The target was a BolA-like protein from Oomycota.

Target sequence: MWGALRRGLTPSQRSSSQGLSAMRRMLSTKSEAELAMQASLESQLEATHVKVLDVSGGCGAMYDIEIVSPRFVGQSRVKQHRMVNEALKNEIKEMHGLTIRTLTPEQFAAKQ

Starting antibody Fv, numbered sequentially along each chain (H: heavy, L: light; target residues have no prefix): VH: QITLKESGPTLVKPTQTLTLTCTVSGFSLTFFTVHWIRQPPGKALEWLGVIYYDDEIYYNAAFMSRLTITKDNSKNQVVLTMNNMDPVDTATYYCAREDMIILGIEYWGQGTLVTVSS VL: DIQMTQSPSSLSASVGDRVTITCKASQDIENNVAWYQQKPGKAPKLLIYDASTRQTGVPDRFSGSGYGTDFTFTISSLQPEDIATYFCQQSYNEYRTFGQGTKLEIK

Computed backbone of the complex, before any changes:
């Protein structure tokens, strides 16, 4: 019980009949790999929006990434993708598939 | 299974407009980038253009004045329109998907031969 | 626009020979070159990317090298099934320029 953080750890706020939905939500937010990649992109590319999703059912084989960074301004699309691949070069070694969407802050704002 | 398939007329007359449809399966056009490439019989591959997942388009400058690429994400279709066709435009036309890790053109349609003659 | 000049335009060699094809870029493109094999009547197949990295399932006899403007594709021991046209392609920017191709025949 000690040092437990209350980051949505109150089970009584979800009905037991919704346990599968709560489990799916926990799994989507608990991946260390997803969080590590998000942190790496934020640090290395100054990303202002990052969405990293394991689309292989939690196996870490396939990821879907959306990233917004001011570092992409003035860079070609191919360069933007290469910047992401370089930032994630160690993680990519373990992947079998990857989808990447790169946007500048202006492009992201226009889509909102 | 990832597939791309080109469809449209196989014969057009000079000056007519060509419209080809690339129907994709096994991936979403909202996340991937599709290229159009053609090849005249016995000749080199010619890159025509690309449409990105966010609808940004780049054209080969040599074809830019008569080439339009559009897509419909909900129908899984990418459309190539080429105006003012000429016999020199006779070629096999391919649509193809880029791989996001290697940034190479990994998945190709089977191609469709378009003949331009009177 | 980045031009890719490929040589030779055609090549004839014997089974077991070492085959070399070259490609020159009109500007520095780092290692951003891909090599494709196209067999008659078929769509191109990606063999090599980033100048030297083999695509999954590509036999070890296919290799590539180069950086900057000068690139080389090698088949170390030519096999009968390697009859094809080979293309280089720059992958430096969005305008994916192809070389003019090398038609490879076996004597």
């Amino acid at each position: 019980m000690w040092g437990a953080l209350r980051r949505g750890l109150t089970p009584s706020q979800r009905s037991s009949s919704q346990g599968l939905s709560a489990m799916r939500r926990m799994l989507s937010t608990k991946s260390e790999a997803e969080l590590a990649m998000q942190a790496s992109l934020e640090s290395q590319l100054e990303a202002t929006h990052v969405k990293v999703l394991d689309v292989s059912g939690g196996c870490g084989a396939m990821y879907d990434i959306e990233i917004v960074s001011p570092r992409f301004v003035g860079q070609s699309r191919v360069k933007q993708h290469r910047m992401v691949n370089e930032a994630l070069k160690n993680e990519i070694k373990e992947m079998h598939g990857l989808t990447i969407r790169t946007l500048t802050p202006e492009q992201f704002a226009a889509k909102q | 299974q990832i597939t791309l398939k080109e469809s449209g007329p196989t014969l057009v007359k000079p000056t007519q407009t060509l419209t080809l449809t690339c129907t994709v399966s096994g991936f979403s056009l909202t996340f991937f980038t599709v290229h159009w490439i053609r090849q005249p019989p016995g000749k080199a591959l010619e890159w025509l253009g690309v449409i990105y997942y966010d609808d940004e388009i780049y054209y080969n400058a040599a074809f830019m004045s008569r080439l339009t690429i559009t897509k419909d994400n909900s129908k899984n279709q990418v459309v190539l329109t080429m105006n003012n066709m000429d016999p020199v435009d006779t070629a096999t036309y391919y649509c193809a998907r880029e791989d996001m890790i290697i940034l190479g053109i990994e998945y190709w349609g089977q191609g469709t031969l378009v003949t331009v003659s009177s | 626009d980045i031009q890719m000049t490929q040589s030779p335009s055609s090549l004839s060699a014997s089974v077991g020979d070492r085959v070399t094809i070259t490609c020159k870029a009109s500007q520095d493109i780092e290692n951003n070159v891909a090599w494709y094999q196209q067999k008659p009547g078929k769509a191109p197949k990606l063999l090599i990317y980033d100048a030297s990295t083999r695509q999954t399932g590509v036999p070890d006899r296919f290799s590539g090298s180069g950086y900057g403007t000068d690139f080389t594709f090698t088949i170390s021991s030519l096999q009968p099934e390697d009859i094809a046209t080979y293309f280089c392609q720059q992958s430096y920017n969005e305008y994916r320029t192809f070389g003019q191709g090398t038609k490879l025949e076996i004597k």

All structures and binding effects here were computed, not measured, and may be mistaken.

## Mutant 1: H:Y52A

Substituting Y to A at position H:52 sharply decreased predicted affinity. In the starting design, the first incumbent, this CDR-H2 tyrosine lay against target R77. The mutant could not be placed reliably on the target, suggesting that a methyl group was too small to replace the ring.

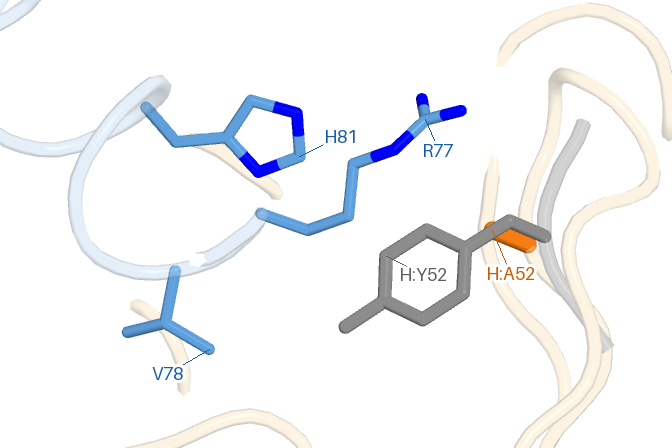
H:Y52A overlaid on the incumbent's pose, with the old side chain gray, the new one orange, and target R77, V78 and H81 blue. The close-ups each come from a single predicted structure, whose polar contacts are dashed; the discussion ignores those that don't recur across predictions.

## Mutant 2: H:Y53F

Y to F at position H:53 was predicted to be severely damaging. The tyrosine had hydrogen-bonded to target R77, H81 and T102 and rested against R101. Phenylalanine lacks only the hydroxyl, yet no dependable complex emerged, so that group probably helped anchor CDR-H2.

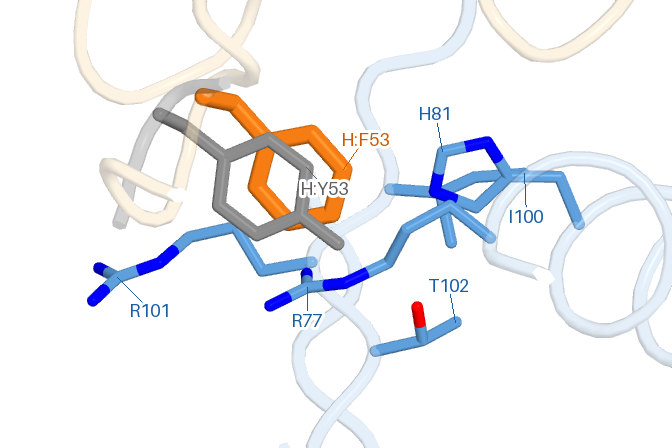
H:Y53F overlaid on the incumbent's pose, with target R77, H81, R101 and T102.

## Mutant 3: L:E94F

Predicted affinity fell steeply with E to F at position L:94. This CDR-L3 glutamate had touched target S76 and R77 and hydrogen-bonded to the R77 backbone. A phenyl ring cannot make that bond, which may explain why the mutant's binding position was uncertain.

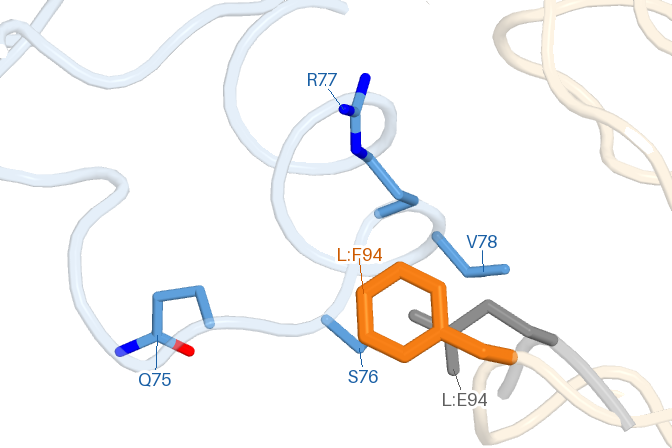
L:E94F overlaid on the incumbent's pose, with target Q75, S76, R77 and V78.

## Mutant 4: H:I102T

I to T at position H:102 increased predicted affinity, and this mutant became the incumbent. Neither residue made a lasting contact with the target. Nearby in CDR-H3, H:M100 exchanged its contact with target T99 for one with L98. The loop may have settled differently, but the contacts did not clearly explain the gain.

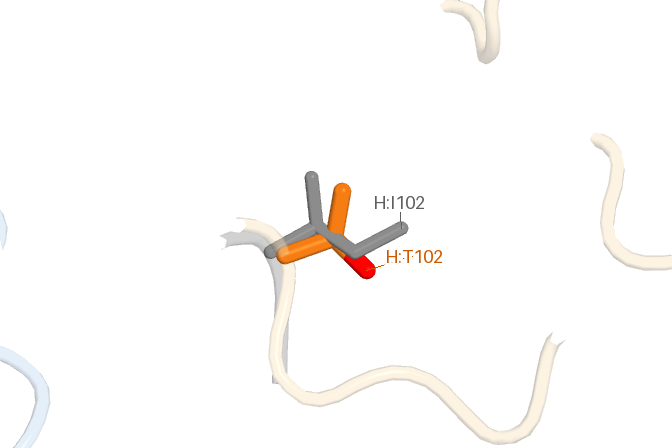
H:I102T with the old binder overlaid on the new pose and no target residue close enough to draw.

## Mutant 5: H:Y52W

Y to W at position H:52 was predicted to be tolerated, and the incumbent stayed. Tryptophan kept the contact with target R77 and also reached V78, while L:D50 lost its salt bridge to target R82. Together with the alanine result, this suggested that the site needed a large side chain and that either ring would serve.

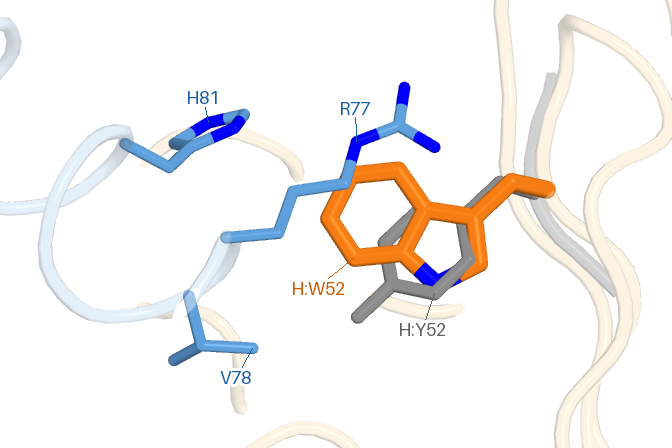
H:Y52W beside target R77, V78 and H81.

## Mutant 6: H:D54Y

With D to Y at position H:54, predicted affinity hardly moved, and the substitution was not kept. A salt bridge to target R77 gave way to packing against R77 and H81. The ring apparently compensated for that loss and for others: H:Y52 parted from target R77, H:L103 from H81, and L:D50 lost its bridge to R82.

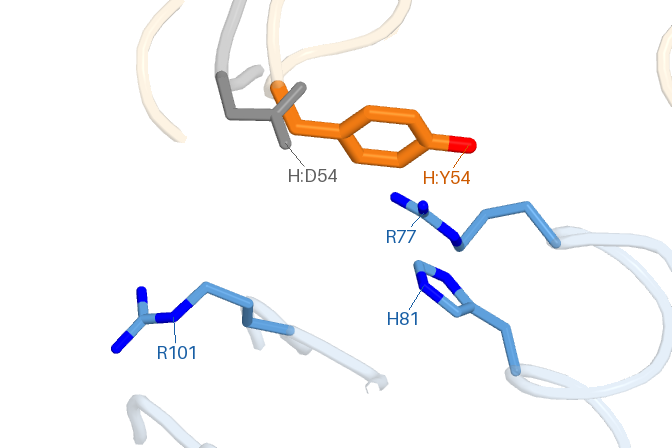
H:D54Y beside target R77, H81 and R101.

## Mutant 7: L:N32D

N to D at position L:32 was predicted to be advantageous and joined H:T102 in the incumbent. The CDR-L1 asparagine had hydrogen-bonded to target R82 and packed against it. Aspartate preserved the packing and formed salt bridges with both K79 and R82, while H:L103 gained contact with target V78. Adding negative charge without adding bulk probably suited this basic stretch of helix.

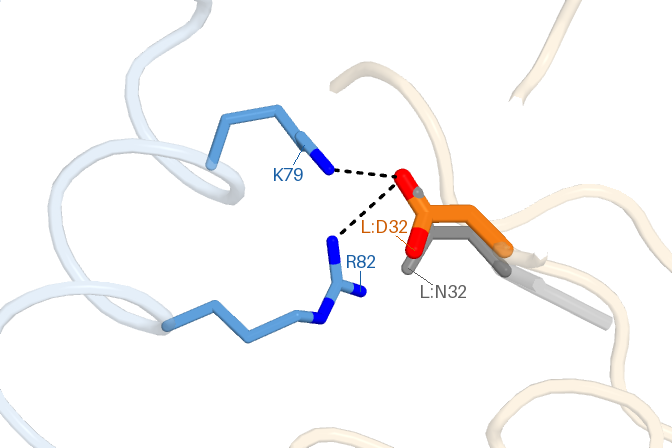
L:N32D beside target K79 and R82.

## Mutant 8: H:D54L

A large decrease in predicted affinity followed D to L at position H:54. Leucine gave up the salt bridge to target R77 and leaned on R101 instead. Elsewhere, H:Y53 gained packing with target H81, and H:F31 lost touch with G97. Unlike tyrosine, leucine offered R77 no replacement contact, a plausible reason for the difference.

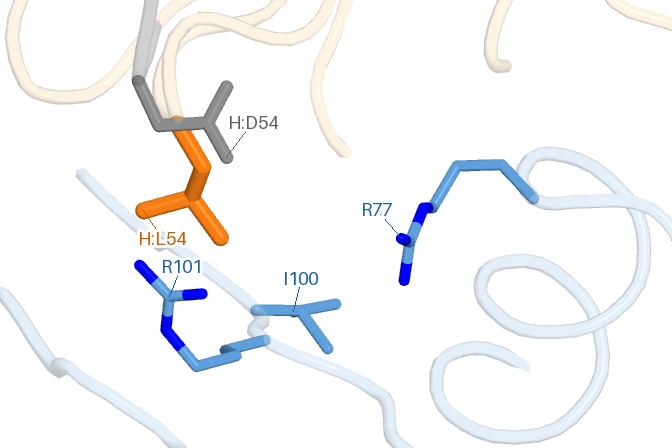
H:D54L beside target R77, I100 and R101.

## Mutant 9: L:E94W

E to W at position L:94 was predicted to be highly damaging. In the incumbent, the glutamate hydrogen-bonded to the backbone of both target R77 and V78. Tryptophan, like phenylalanine, yielded no trustworthy model of the complex, suggesting that aromatic surface could not replace those bonds.

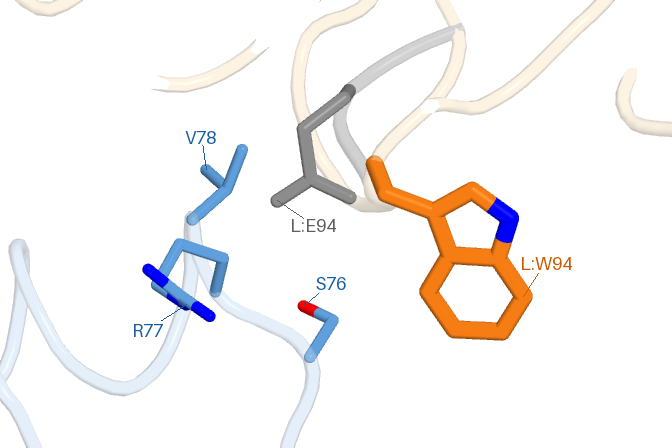
L:E94W with target S76, R77 and V78.

## Mutant 10: L:E94L

Changing E to L at position L:94 greatly decreased predicted affinity. Leucine touched target S76 but lost the backbone bonds to R77 and V78. Contacts of H:F31 with target G97 and H:L103 with V78 also disappeared, although H:M100 reached H96. All three hydrophobic replacements pointed to a need for the carboxylate, a natural partner for backbone NH groups at the start of a helix.

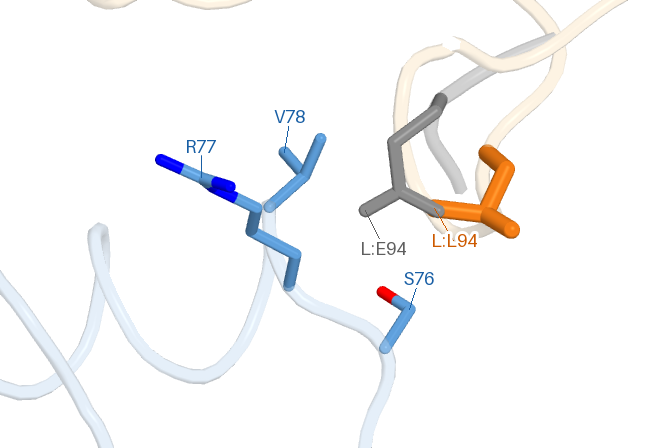
L:E94L beside target S76, R77 and V78.

## Mutant 11: H:M100F

Predicted affinity increased with M to F at position H:100, which was carried into the incumbent. Methionine had lain against target I92, M95, G97 and L98, with a backbone hydrogen bond to N85. Phenylalanine retained all of these and added H96, although H:F31 lost contact with target G97. The broad, rigid ring probably covered this largely nonpolar patch more fully.

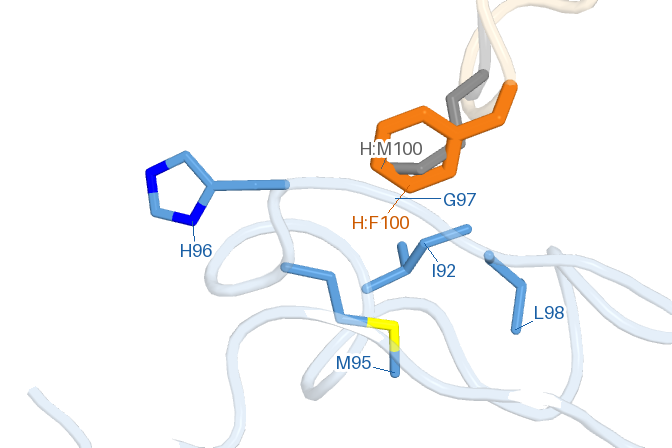
H:M100F beside target I92, M95, H96, G97 and L98.

## Mutant 12: H:D54F

D to F at position H:54 was predicted to be damaging. Like tyrosine, phenylalanine traded the salt bridge for packing against target R77 and H81, and H:Y52 lost its R77 contact. Target V78 gained packing from L:E94 but lost it from H:L103. Tyrosine's hydroxyl may have suited this polar site better, though the two rings were tested in different incumbents.

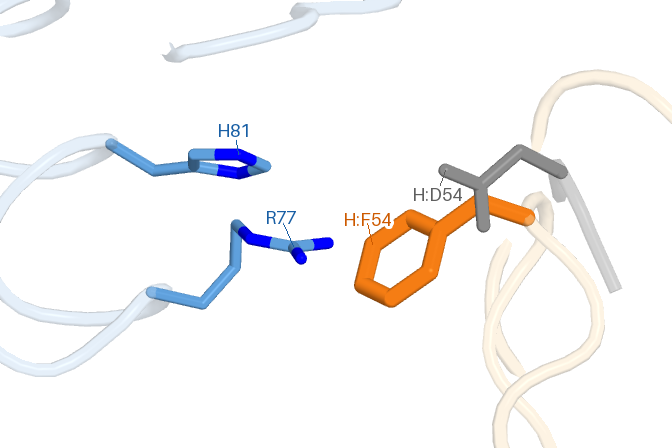
H:D54F beside target R77 and H81.

## Mutant 13: H:F100Y

F to Y at position H:100 decreased predicted affinity, so phenylalanine stayed. Tyrosine touched the same patch and added hydrogen bonds to target H81 and the backbone of M95 and H96. Those bonds may not have repaid the cost of removing water from a hydroxyl, but the contacts alone did not explain the decline.

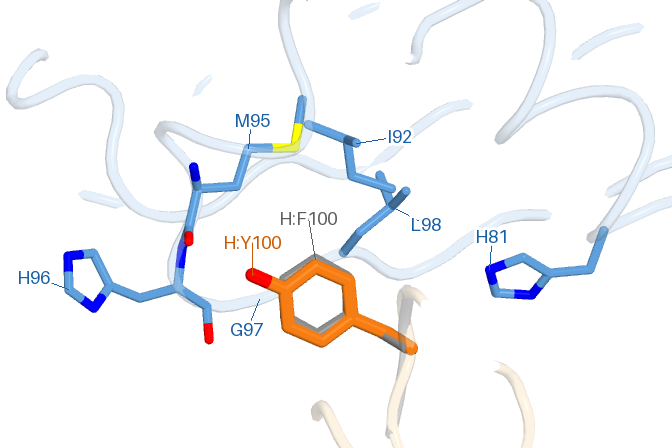
H:F100Y beside target H81, I92, M95, H96 and L98.

## Mutant 14: H:I101E

I to E at position H:101 left predicted affinity essentially unchanged, and the incumbent was retained. Both residues made a backbone hydrogen bond to target N85 and touched I92. A main-chain bond depends little on the side chain, which likely accounted for the tolerance.

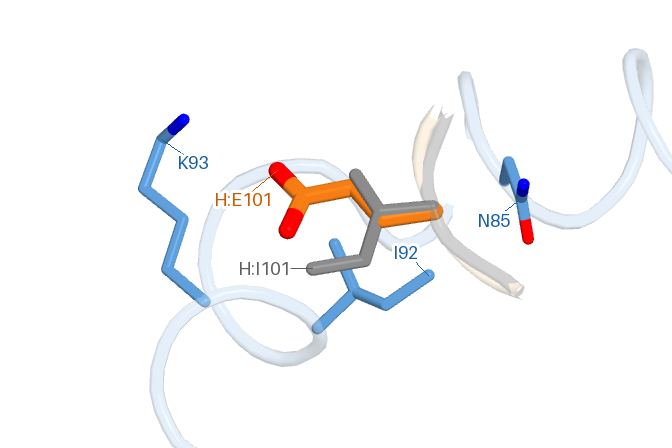
H:I101E beside target N85, I92 and K93.

## Mutant 15: H:E56W

E to W at position H:56 was predicted to be neutral and was not adopted. Glutamate had formed a salt bridge with target R77, which tryptophan only grazed. That bridge seemed dispensable, perhaps because H:D54 already paired with the same arginine.

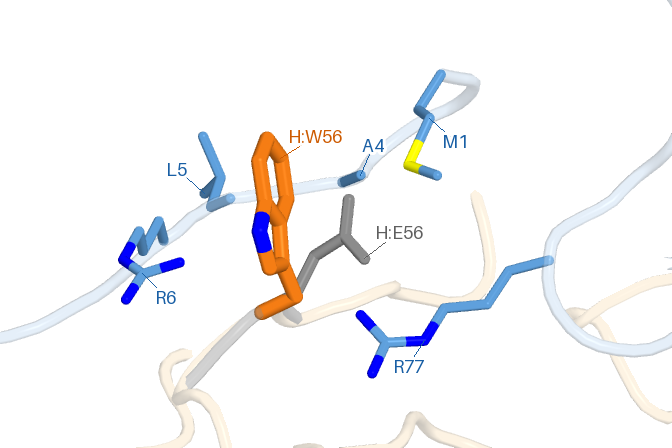
H:E56W with the old binder overlaid on the new pose, showing target M1, A4, L5, R6 and R77.

## The resulting design

The best design combined H:I102T, L:N32D and H:M100F. Its predicted affinity was far higher than that of the start, and its interface was modelled with confidence.

Final sequence: VH: QITLKESGPTLVKPTQTLTLTCTVSGFSLTFFTVHWIRQPPGKALEWLGVIYYDDEIYYNAAFMSRLTITKDNSKNQVVLTMNNMDPVDTATYYCAREDFITLGIEYWGQGTLVTVSS VL: DIQMTQSPSSLSASVGDRVTITCKASQDIENDVAWYQQKPGKAPKLLIYDASTRQTGVPDRFSGSGYGTDFTFTISSLQPEDIATYFCQQSYNEYRTFGQGTKLEIK

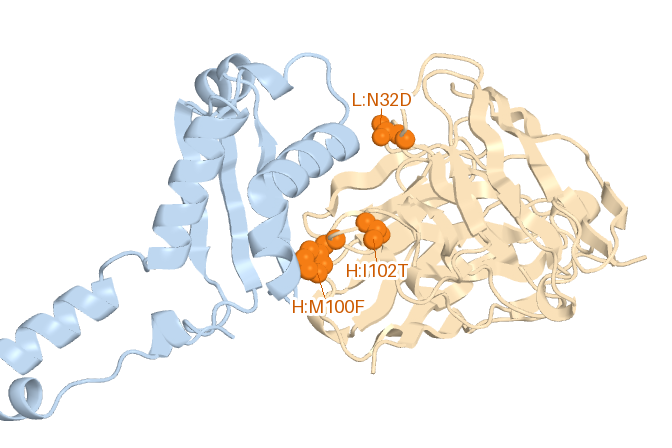
The final complex, with the target pale blue, the binder pale orange and the substituted side chains as orange spheres.

## What this target wants

The predictions favored acidic side chains facing the target's basic helix: L:D32 for K79 and R82, and H:D54 for R77. L:E30 and L:D50 supplied further salt bridges but were never varied. Glutamate was also preferred at L:94, where it bonded to the backbone of target R77 and V78.

The favored aromatic residues differed by site: tyrosine or tryptophan at H:52 against target R77, tyrosine at H:53, and phenylalanine at H:100 over the patch from target I92 to L98. Threonine was preferred to isoleucine at H:102 despite having no steady contact, while H:56 and H:101 each tolerated a very different residue.

The predictions argued against hydrophobic residues at L:94, leucine or phenylalanine at H:54, alanine at H:52, removing the hydroxyl at H:53, and adding one to the ring at H:100.